Engineer: What surface of the target does this minibinder cover?

Analyst: It covers a helix and the neighbouring exposed strand of an Asp23/Gls24 family envelope stress response protein from Novibacillus thermophilus. All structures and effects here come from computation, not experiment.

Engineer: The target sequence is: MKTMEHQDWTPFDQTALGTVEIAPEVIEFIAGTAALDVEGVHALSGGFVGDIQEKLGRKNVRKGIRVRIGDQEVEVALSVIMVYGSSIPRVANELQHKVKQSIETMTSLTVKRVNVYVTGVAWDK

The starting binder is: QTLAFPYSEDQDNSERAKQALISWYSDYLSSIFPEEYVEEFSEVLKSKIDELTYSELIELGDEVIEEFKKQNQ

The two are predicted to dock like this:
């Protein structure tokens, strides 16, 4: 079971009423949604492990996304399959900025790192 | 195999990131273009490392590749 522990959470916003904490899977969902919206990204790839999980019948927007939450900072790694014929460095750079922007806008956390691993290419019209 | 594009806040000015980008381009192009063109491509981008940001090097790389395609017909 993929359960997020309280000690893994970083406060999202602190108010007079209490502390807001963000589960890592929320960040994974934000990153995955942002990545799939980038032109030139065909799909997320979980590598060997993620591919096995999808073969078992699970459609997962968070596949291929790893998140590490530190003291008010987030590190993200994405494994992606890109569209054949696209400028891979351009798409990767756009992907990095889009993911960073989406996370920082929605959570107010600082994204320290967005690593993009291109694991393959595929045809997509 | 797996290609890595690390991002940090100073990526646009990171010499290491720019060199990795140029190396990636060279490896990719080696299967498509004659070695002479790949070397010329690398020299063009390297000559601009201190002048251009990471994002600007991508723009230049795309432009140079398009020019090479025209010359290789």
């Amino acid at each position: 079971m993929k359960t997020m522990e309280h000690q893994d959470w970083t406060p999202f916003d602190q108010t007079a009423l209490g502390t807001v904490e963000i589960a890592p899977e929320v960040i994974e969902f934000i990153a995955g949604t942002a990545a799939l919206d980038v032109e030139g990204v065909h799909a997320l790839s979980g590598g060997f492990v993620g591919d096995i999980q999808e073969k078992l019948g699970r459609k997962n927007v968070r596949k291929g996304i790893r998140v590490r939450i530190g003291d008010q900072e987030v590190e993200v790694a994405l494994s992606v399959i890109m569209v054949y014929g696209s400028s891979i460095p351009r798409v990767a750079n756009e992907l990095q900025h889009k993911v960073k922007q989406s996370i920082e806008t929605m959570t107010s956390l600082t994204v320290k790192r967005v690593n993009v691993y291109v694991t393959g290419v595929a045809w997509d019209k | 195999q797996t290609l890595a594009f690390p991002y940090s806040e100073d990526q646009d000015n990171s010499e290491r990131a720019k060199q990795a980008l140029i190396s990636w381009y060279s490896d990719y192009l080696s299967s498509i273009f004659p070695e002479e063109y790949v070397e010329e491509f690398s020299e063009v981008l390297k000559s601009k490392i201190d002048e251009l940001t990471y994002s600007e090097l991508i723009e230049l790389g795309d432009e140079v590749i398009e020019e090479f395609k025209k010359q290789n017909q």

Each mutation changes the current lead, initially this binder. Its Asp62, in helix 3, hydrogen-bonds to target Ser87 and forms a salt bridge with Arg90. Does D62F increase binding, decrease it or leave it unchanged?

Analyst: Predicted binding decreases, and no reliable pose emerges. Phenylalanine's ring can make neither interaction, which probably explains it.

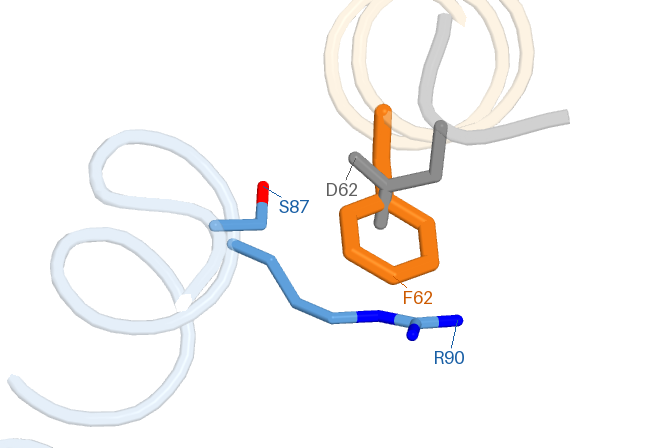
D62F near target Ser87 and Arg90, with the old side chain gray, the new one orange and target residues blue. Throughout, dashed lines are the polar contacts of just the one model drawn; the text counts only contacts that most of the models share.

Engineer: Does D62E, at that same position, gain or lose affinity?

Analyst: It loses predicted affinity, with uncertain placement. The charge survives, so aspartate's shorter reach may matter too.

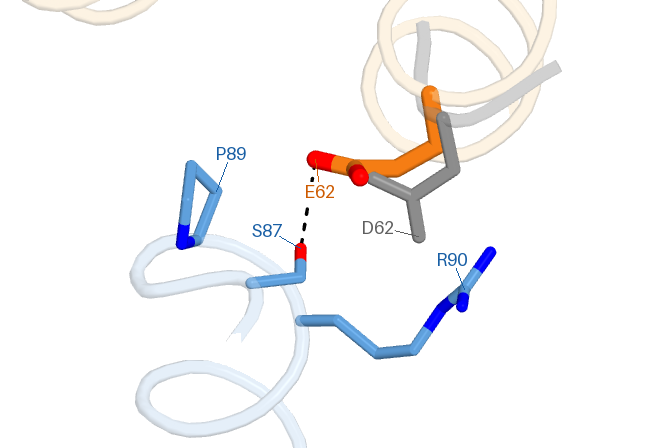
D62E with target Ser87, Pro89 and Arg90.

Engineer: Phe5, in the binder's strand, packs against target Ile88, Pro89, Ala92 and Val118, while backbone hydrogen bonds link it to Gln96 and Val116. Should I expect F5L to change binding?

Analyst: Yes, for the worse, and the model finds no convincing pose. Leucine is hydrophobic but smaller, and may underfill this patch.

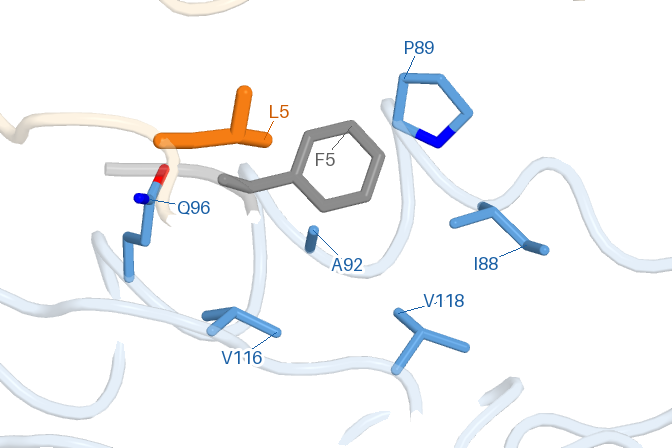
F5L with target Ile88, Pro89, Ala92 and Val118.

Engineer: In that strand, Leu3 pairs with target Val118 through the backbone, Pro6 grazes Gln96, Val114 and Asn115, and Tyr7 pairs with Val114 and packs against it, Gln96, His97 and Lys100. How would you classify L3I, P6N and Y7W together?

Analyst: Computed binding decreases, without a dependable pose. Tryptophan might crowd the site, but no mutation is isolated.

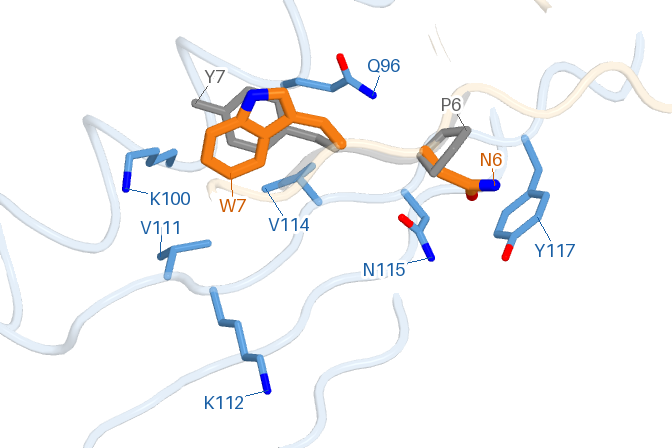
Y7W and P6N with target Gln96, Lys100, Val114 and Asn115.

Engineer: Do L3Y, F5Y and D62E, at the contacts already described, gain or lose affinity?

Analyst: The variant is predicted to lose, with docking unresolved. D62E is unfavorable alone, and Tyr5 could bring a hydroxyl into a nonpolar patch.

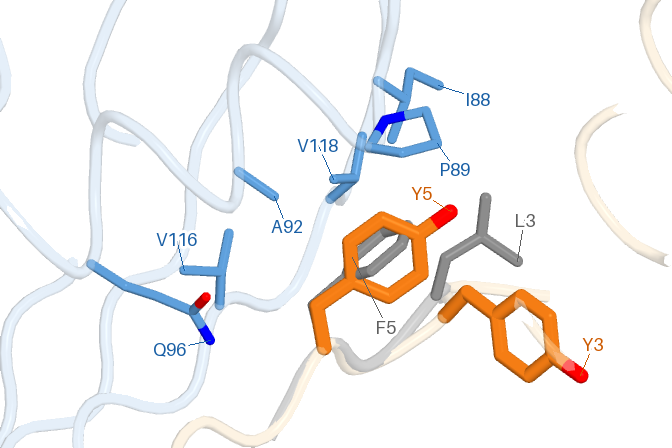
F5Y and L3Y with target Ile88, Pro89, Ala92 and Val118.

Engineer: The binder's loop residue Thr2 rests against target Tyr117. Would T2I with P6V and D62F leave binding intact?

Analyst: Modelled binding worsens, and placement is unreliable. D62F may suffice to explain that, so little follows about the others.

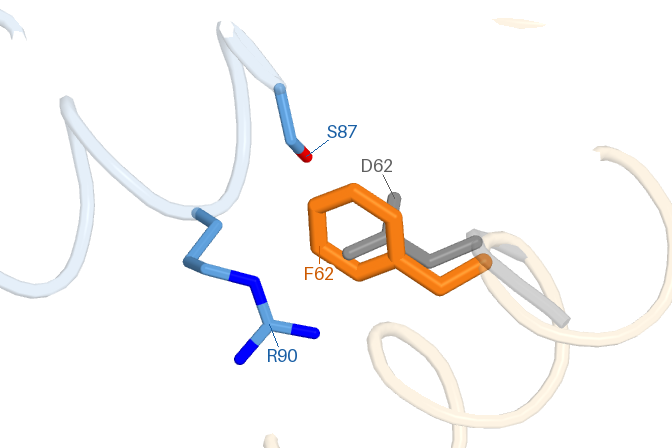
D62F overlaid on the lead's pose, with target Ser87 and Arg90.

Engineer: Leu21, in the binder's helix 1, packs against target Pro89. What is the effect of L21F with the strand mutations L3H and F5H?

Analyst: A predicted decrease, with no trustworthy pose. Polar histidine may suit the hydrophobic patch poorly, though any of the three could contribute.

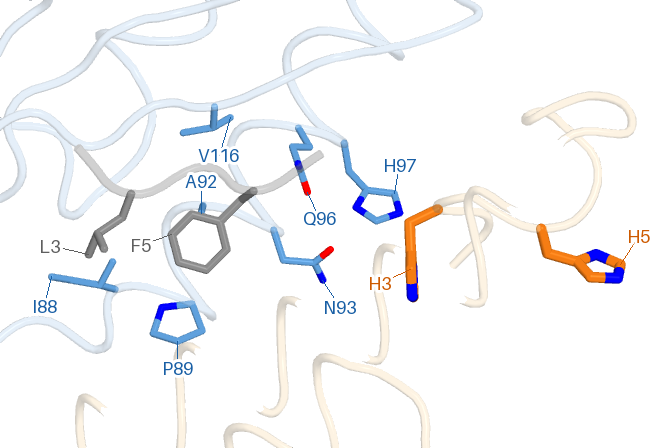
F5H and L3H overlaid on the lead's pose, with target Ile88, Pro89 and Ala92.

Engineer: Tyr25, on the same helix, also touches target Pro89. Is Y25R a gain or a loss?

Analyst: A loss in predicted affinity, with an uncertain pose. Aromatic rings pack well against proline, and a flexible, charged arginine probably replaces that poorly.

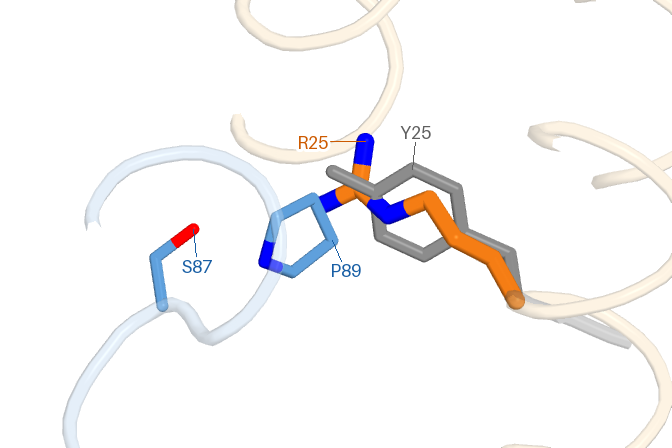
Y25R overlaid on the lead's pose, with target Ser87 and Pro89.

Engineer: The binder's strand residue Ala4 contacts target Tyr117, and its loop residue Ser8 brushes Lys112. Should L3F, A4G and S8D change binding?

Analyst: They are expected to weaken it, and no pose is convincing. Glycine may loosen the strand, but its share is unknown.

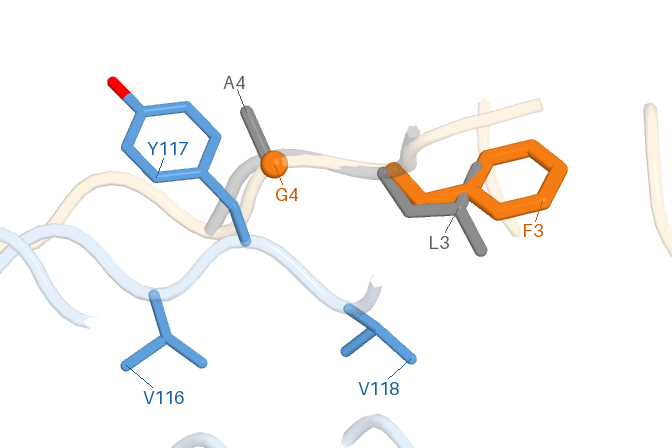
L3F and A4G with target Val116, Tyr117 and Val118.

Engineer: The binder's Glu9, in the loop, grazes target Lys112, and its Glu59, in helix 3, forms a salt bridge with Arg90. Does binding rise or fall with L3P, E9M and E59A?

Analyst: It falls in the prediction, with docking unsettled. Proline lacks the amide hydrogen used in strand pairing, and alanine cannot form the bridge. Either might matter.

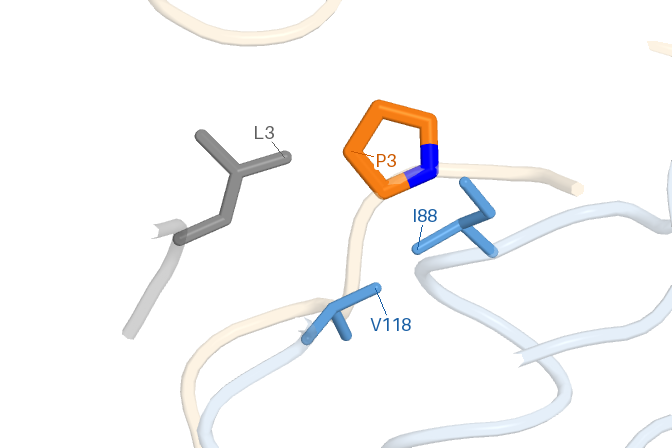
L3P overlaid on the lead's pose, with target Ile88 and Val118.

Engineer: Ala17, in the binder's helix 1, has no steady target contact. Does A17R gain or lose affinity?

Analyst: It gains greatly in predicted affinity and becomes the current lead. Arg17 hydrogen-bonds to target Gln96, apparently spanning a gap that alanine cannot. The binder's Gln11 gives up its bond to Gln96, while its Glu9 gains a salt bridge with target Lys100.

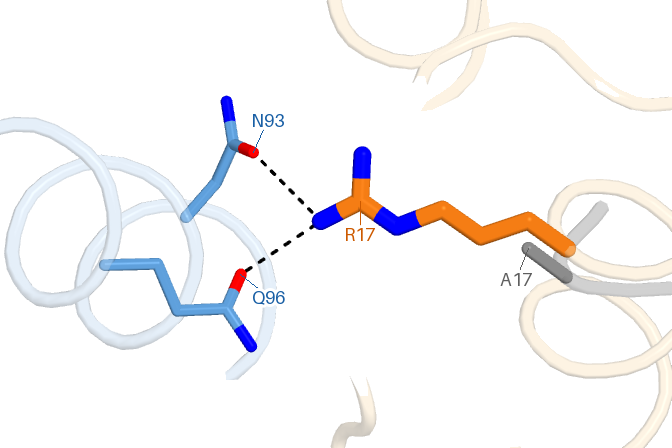
A17R with target Asn93 and Gln96.

Engineer: Ile58, in the binder's helix 3, packs against target Pro89, Arg90 and Asn93. Would I58N with F5Y and D62Q preserve binding?

Analyst: Predicted binding becomes far worse, with no reliable pose. Two nonpolar contacts turn more polar and the charge facing target Arg90 disappears, all plausible costs.

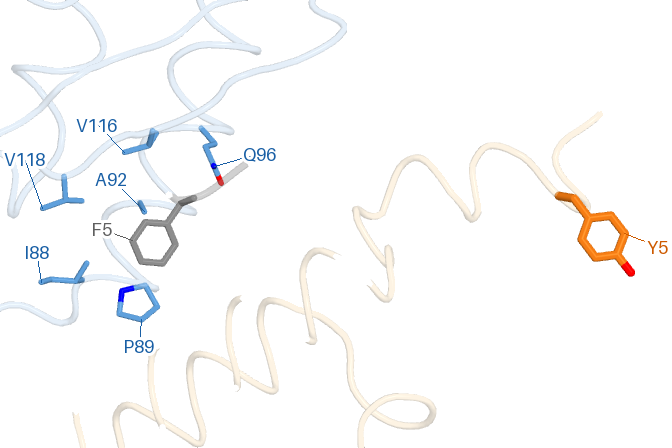
F5Y overlaid on the lead's pose, with target Ile88, Pro89, Ala92 and Val118.

Engineer: The binder's Ser8 now brushes target Lys112 and Arg113. How would you classify S8E?

Analyst: Computed binding increases, making this the current lead. Glu8 packs against target Arg113 and forms a salt bridge with it, so reach and complementary charge probably both help. The binder's Glu9 gains packing and a backbone hydrogen bond with target Lys112, while its Thr2 leaves Tyr117.

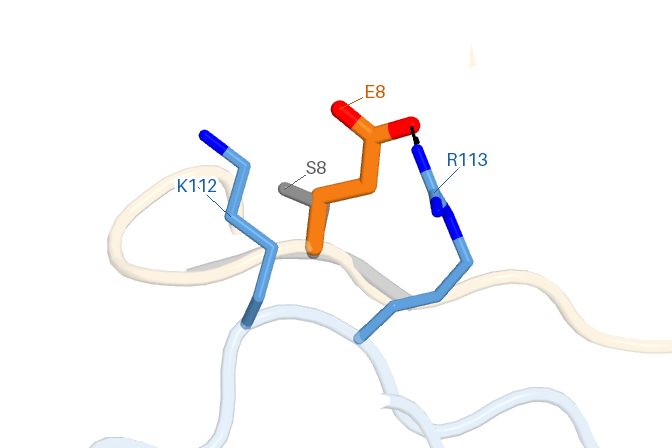
S8E with target Lys112 and Arg113.

Engineer: In the binder's strand, Leu3 now packs against target Asn115 and Tyr117, Ala4 grazes Val116 through Val118, and Pro6 still makes only light contact. Do L3I, A4V and P6N gain or lose?

Analyst: They lose heavily in predicted affinity, and placement is uncertain. Isoleucine and valine usually suit strands, and the contacts don't explain this result.

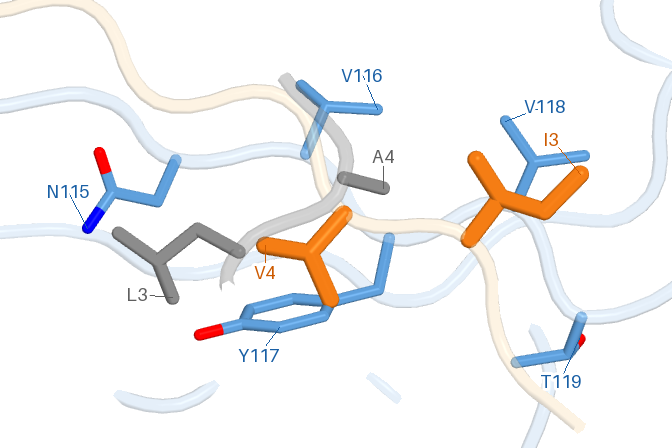
L3I and A4V overlaid on the lead's pose, with target Asn115 through Thr119.

Engineer: The binder's Tyr7 packs against target Gln96, Lys100 and Val114, with backbone bonds to Val114 and Asn115. In helix 3, its Tyr54 packs against target Asn93, which Ser55 barely reaches. Should Y7Q, Y54L and S55F change binding?

Analyst: Yes, the prediction is much worse, without a dependable pose. Removing two packing rings or adding bulk at position 55 could be responsible.

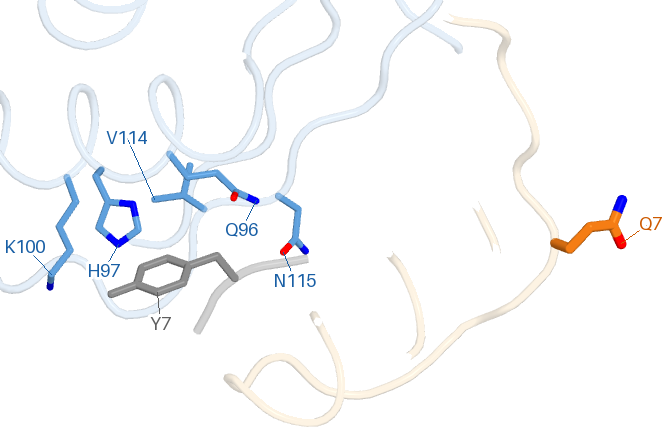
Y7Q overlaid on the lead's pose, with target Gln96, Lys100 and Val114.

Engineer: The binder's Pro6 grazes target Asn115 and nearby residues, Glu9 bonds to and packs against Lys112, and Trp24, in helix 1, contacts Ile88 and Pro89. What do P6N, E9P and W24Y do?

Analyst: Predicted binding increases, and the variant becomes the current lead. Asn6 packs against and hydrogen-bonds to target Asn115. Pro9 loses the backbone bond but contacts target Lys100 and Lys112, while Tyr24 keeps only Pro89. The binder's Thr2 regains target Tyr117, Leu3 reaches Ile88, and Tyr7 hydrogen-bonds to His97.

Proline may stiffen the loop helpfully, but credit cannot be divided, and P6N also appears in two losing variants.

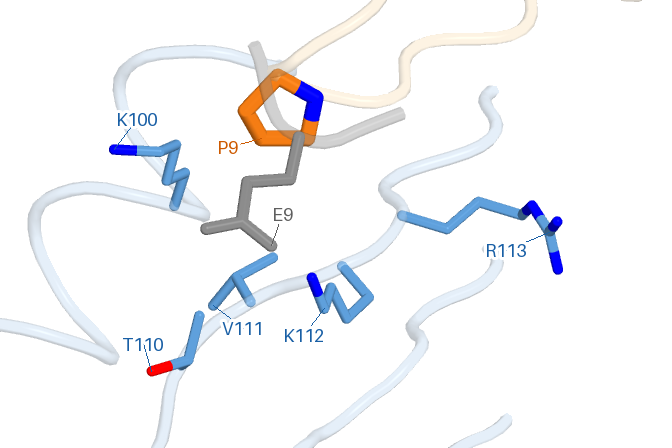
E9P with target Lys100 and Lys112.

Engineer: The binder's loop residue Asp12 hydrogen-bonds to target His97, while Glu36 and Lys46, in helix 2, have no steady target contact. Do D12E, E36K and K46M gain or lose affinity?

Analyst: They gain predicted affinity and carry forward. Glu12 keeps the bond to target His97, the other two remain without steady contact, and the binder's Asn6 loses its hydrogen bond to target Asn115. These contacts don't account for the gain.

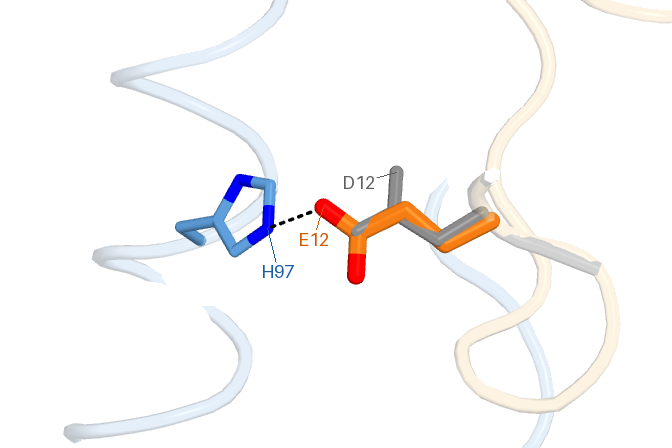
D12E with target His97.

Engineer: Which design is best overall?

Analyst: This last one, with a confidently modelled interface and far better predicted binding than the start. It carries A17R, S8E, P6N, E9P, W24Y, D12E, E36K and K46M.

Its sequence is: QTLAFNYEPDQENSERRKQALISYYSDYLSSIFPEKYVEEFSEVLMSKIDELTYSELIELGDEVIEEFKKQNQ

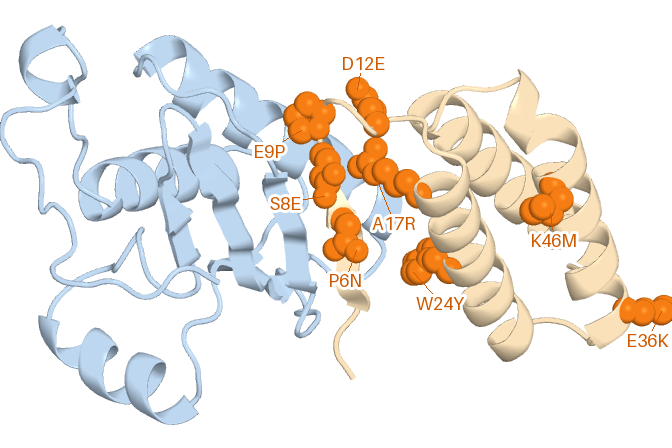
The final complex, with the target pale blue, the binder pale orange and side chains that differ from the start as orange spheres.

Engineer: What does this target want from a binder?

Analyst: The predictions favor a strand whose positions 3, 5 and 7 pair with target Val118, Val116 and Val114. They favor phenylalanine at 5 on the hydrophobic patch and retain tyrosine at 7 against Gln96, His97 and Lys100. The binder's Leu21, Tyr24, Tyr25 and Ile58 supply nonpolar surfaces around target Pro89.

Around that core, they favor polar side chains of suitable length: arginine at 17 for target Gln96 and Asn93, glutamate at 8 for Arg113, and aspartate at 62 for Ser87 and Arg90.

They disfavor leucine at 5, arginine at 25, and phenylalanine or even glutamate at 62. Replacing the binder's Leu3 or Tyr7 also fares poorly, though only in combinations. The clearest predicted gains come from giving small, barely engaged residues the reach to meet a polar partner.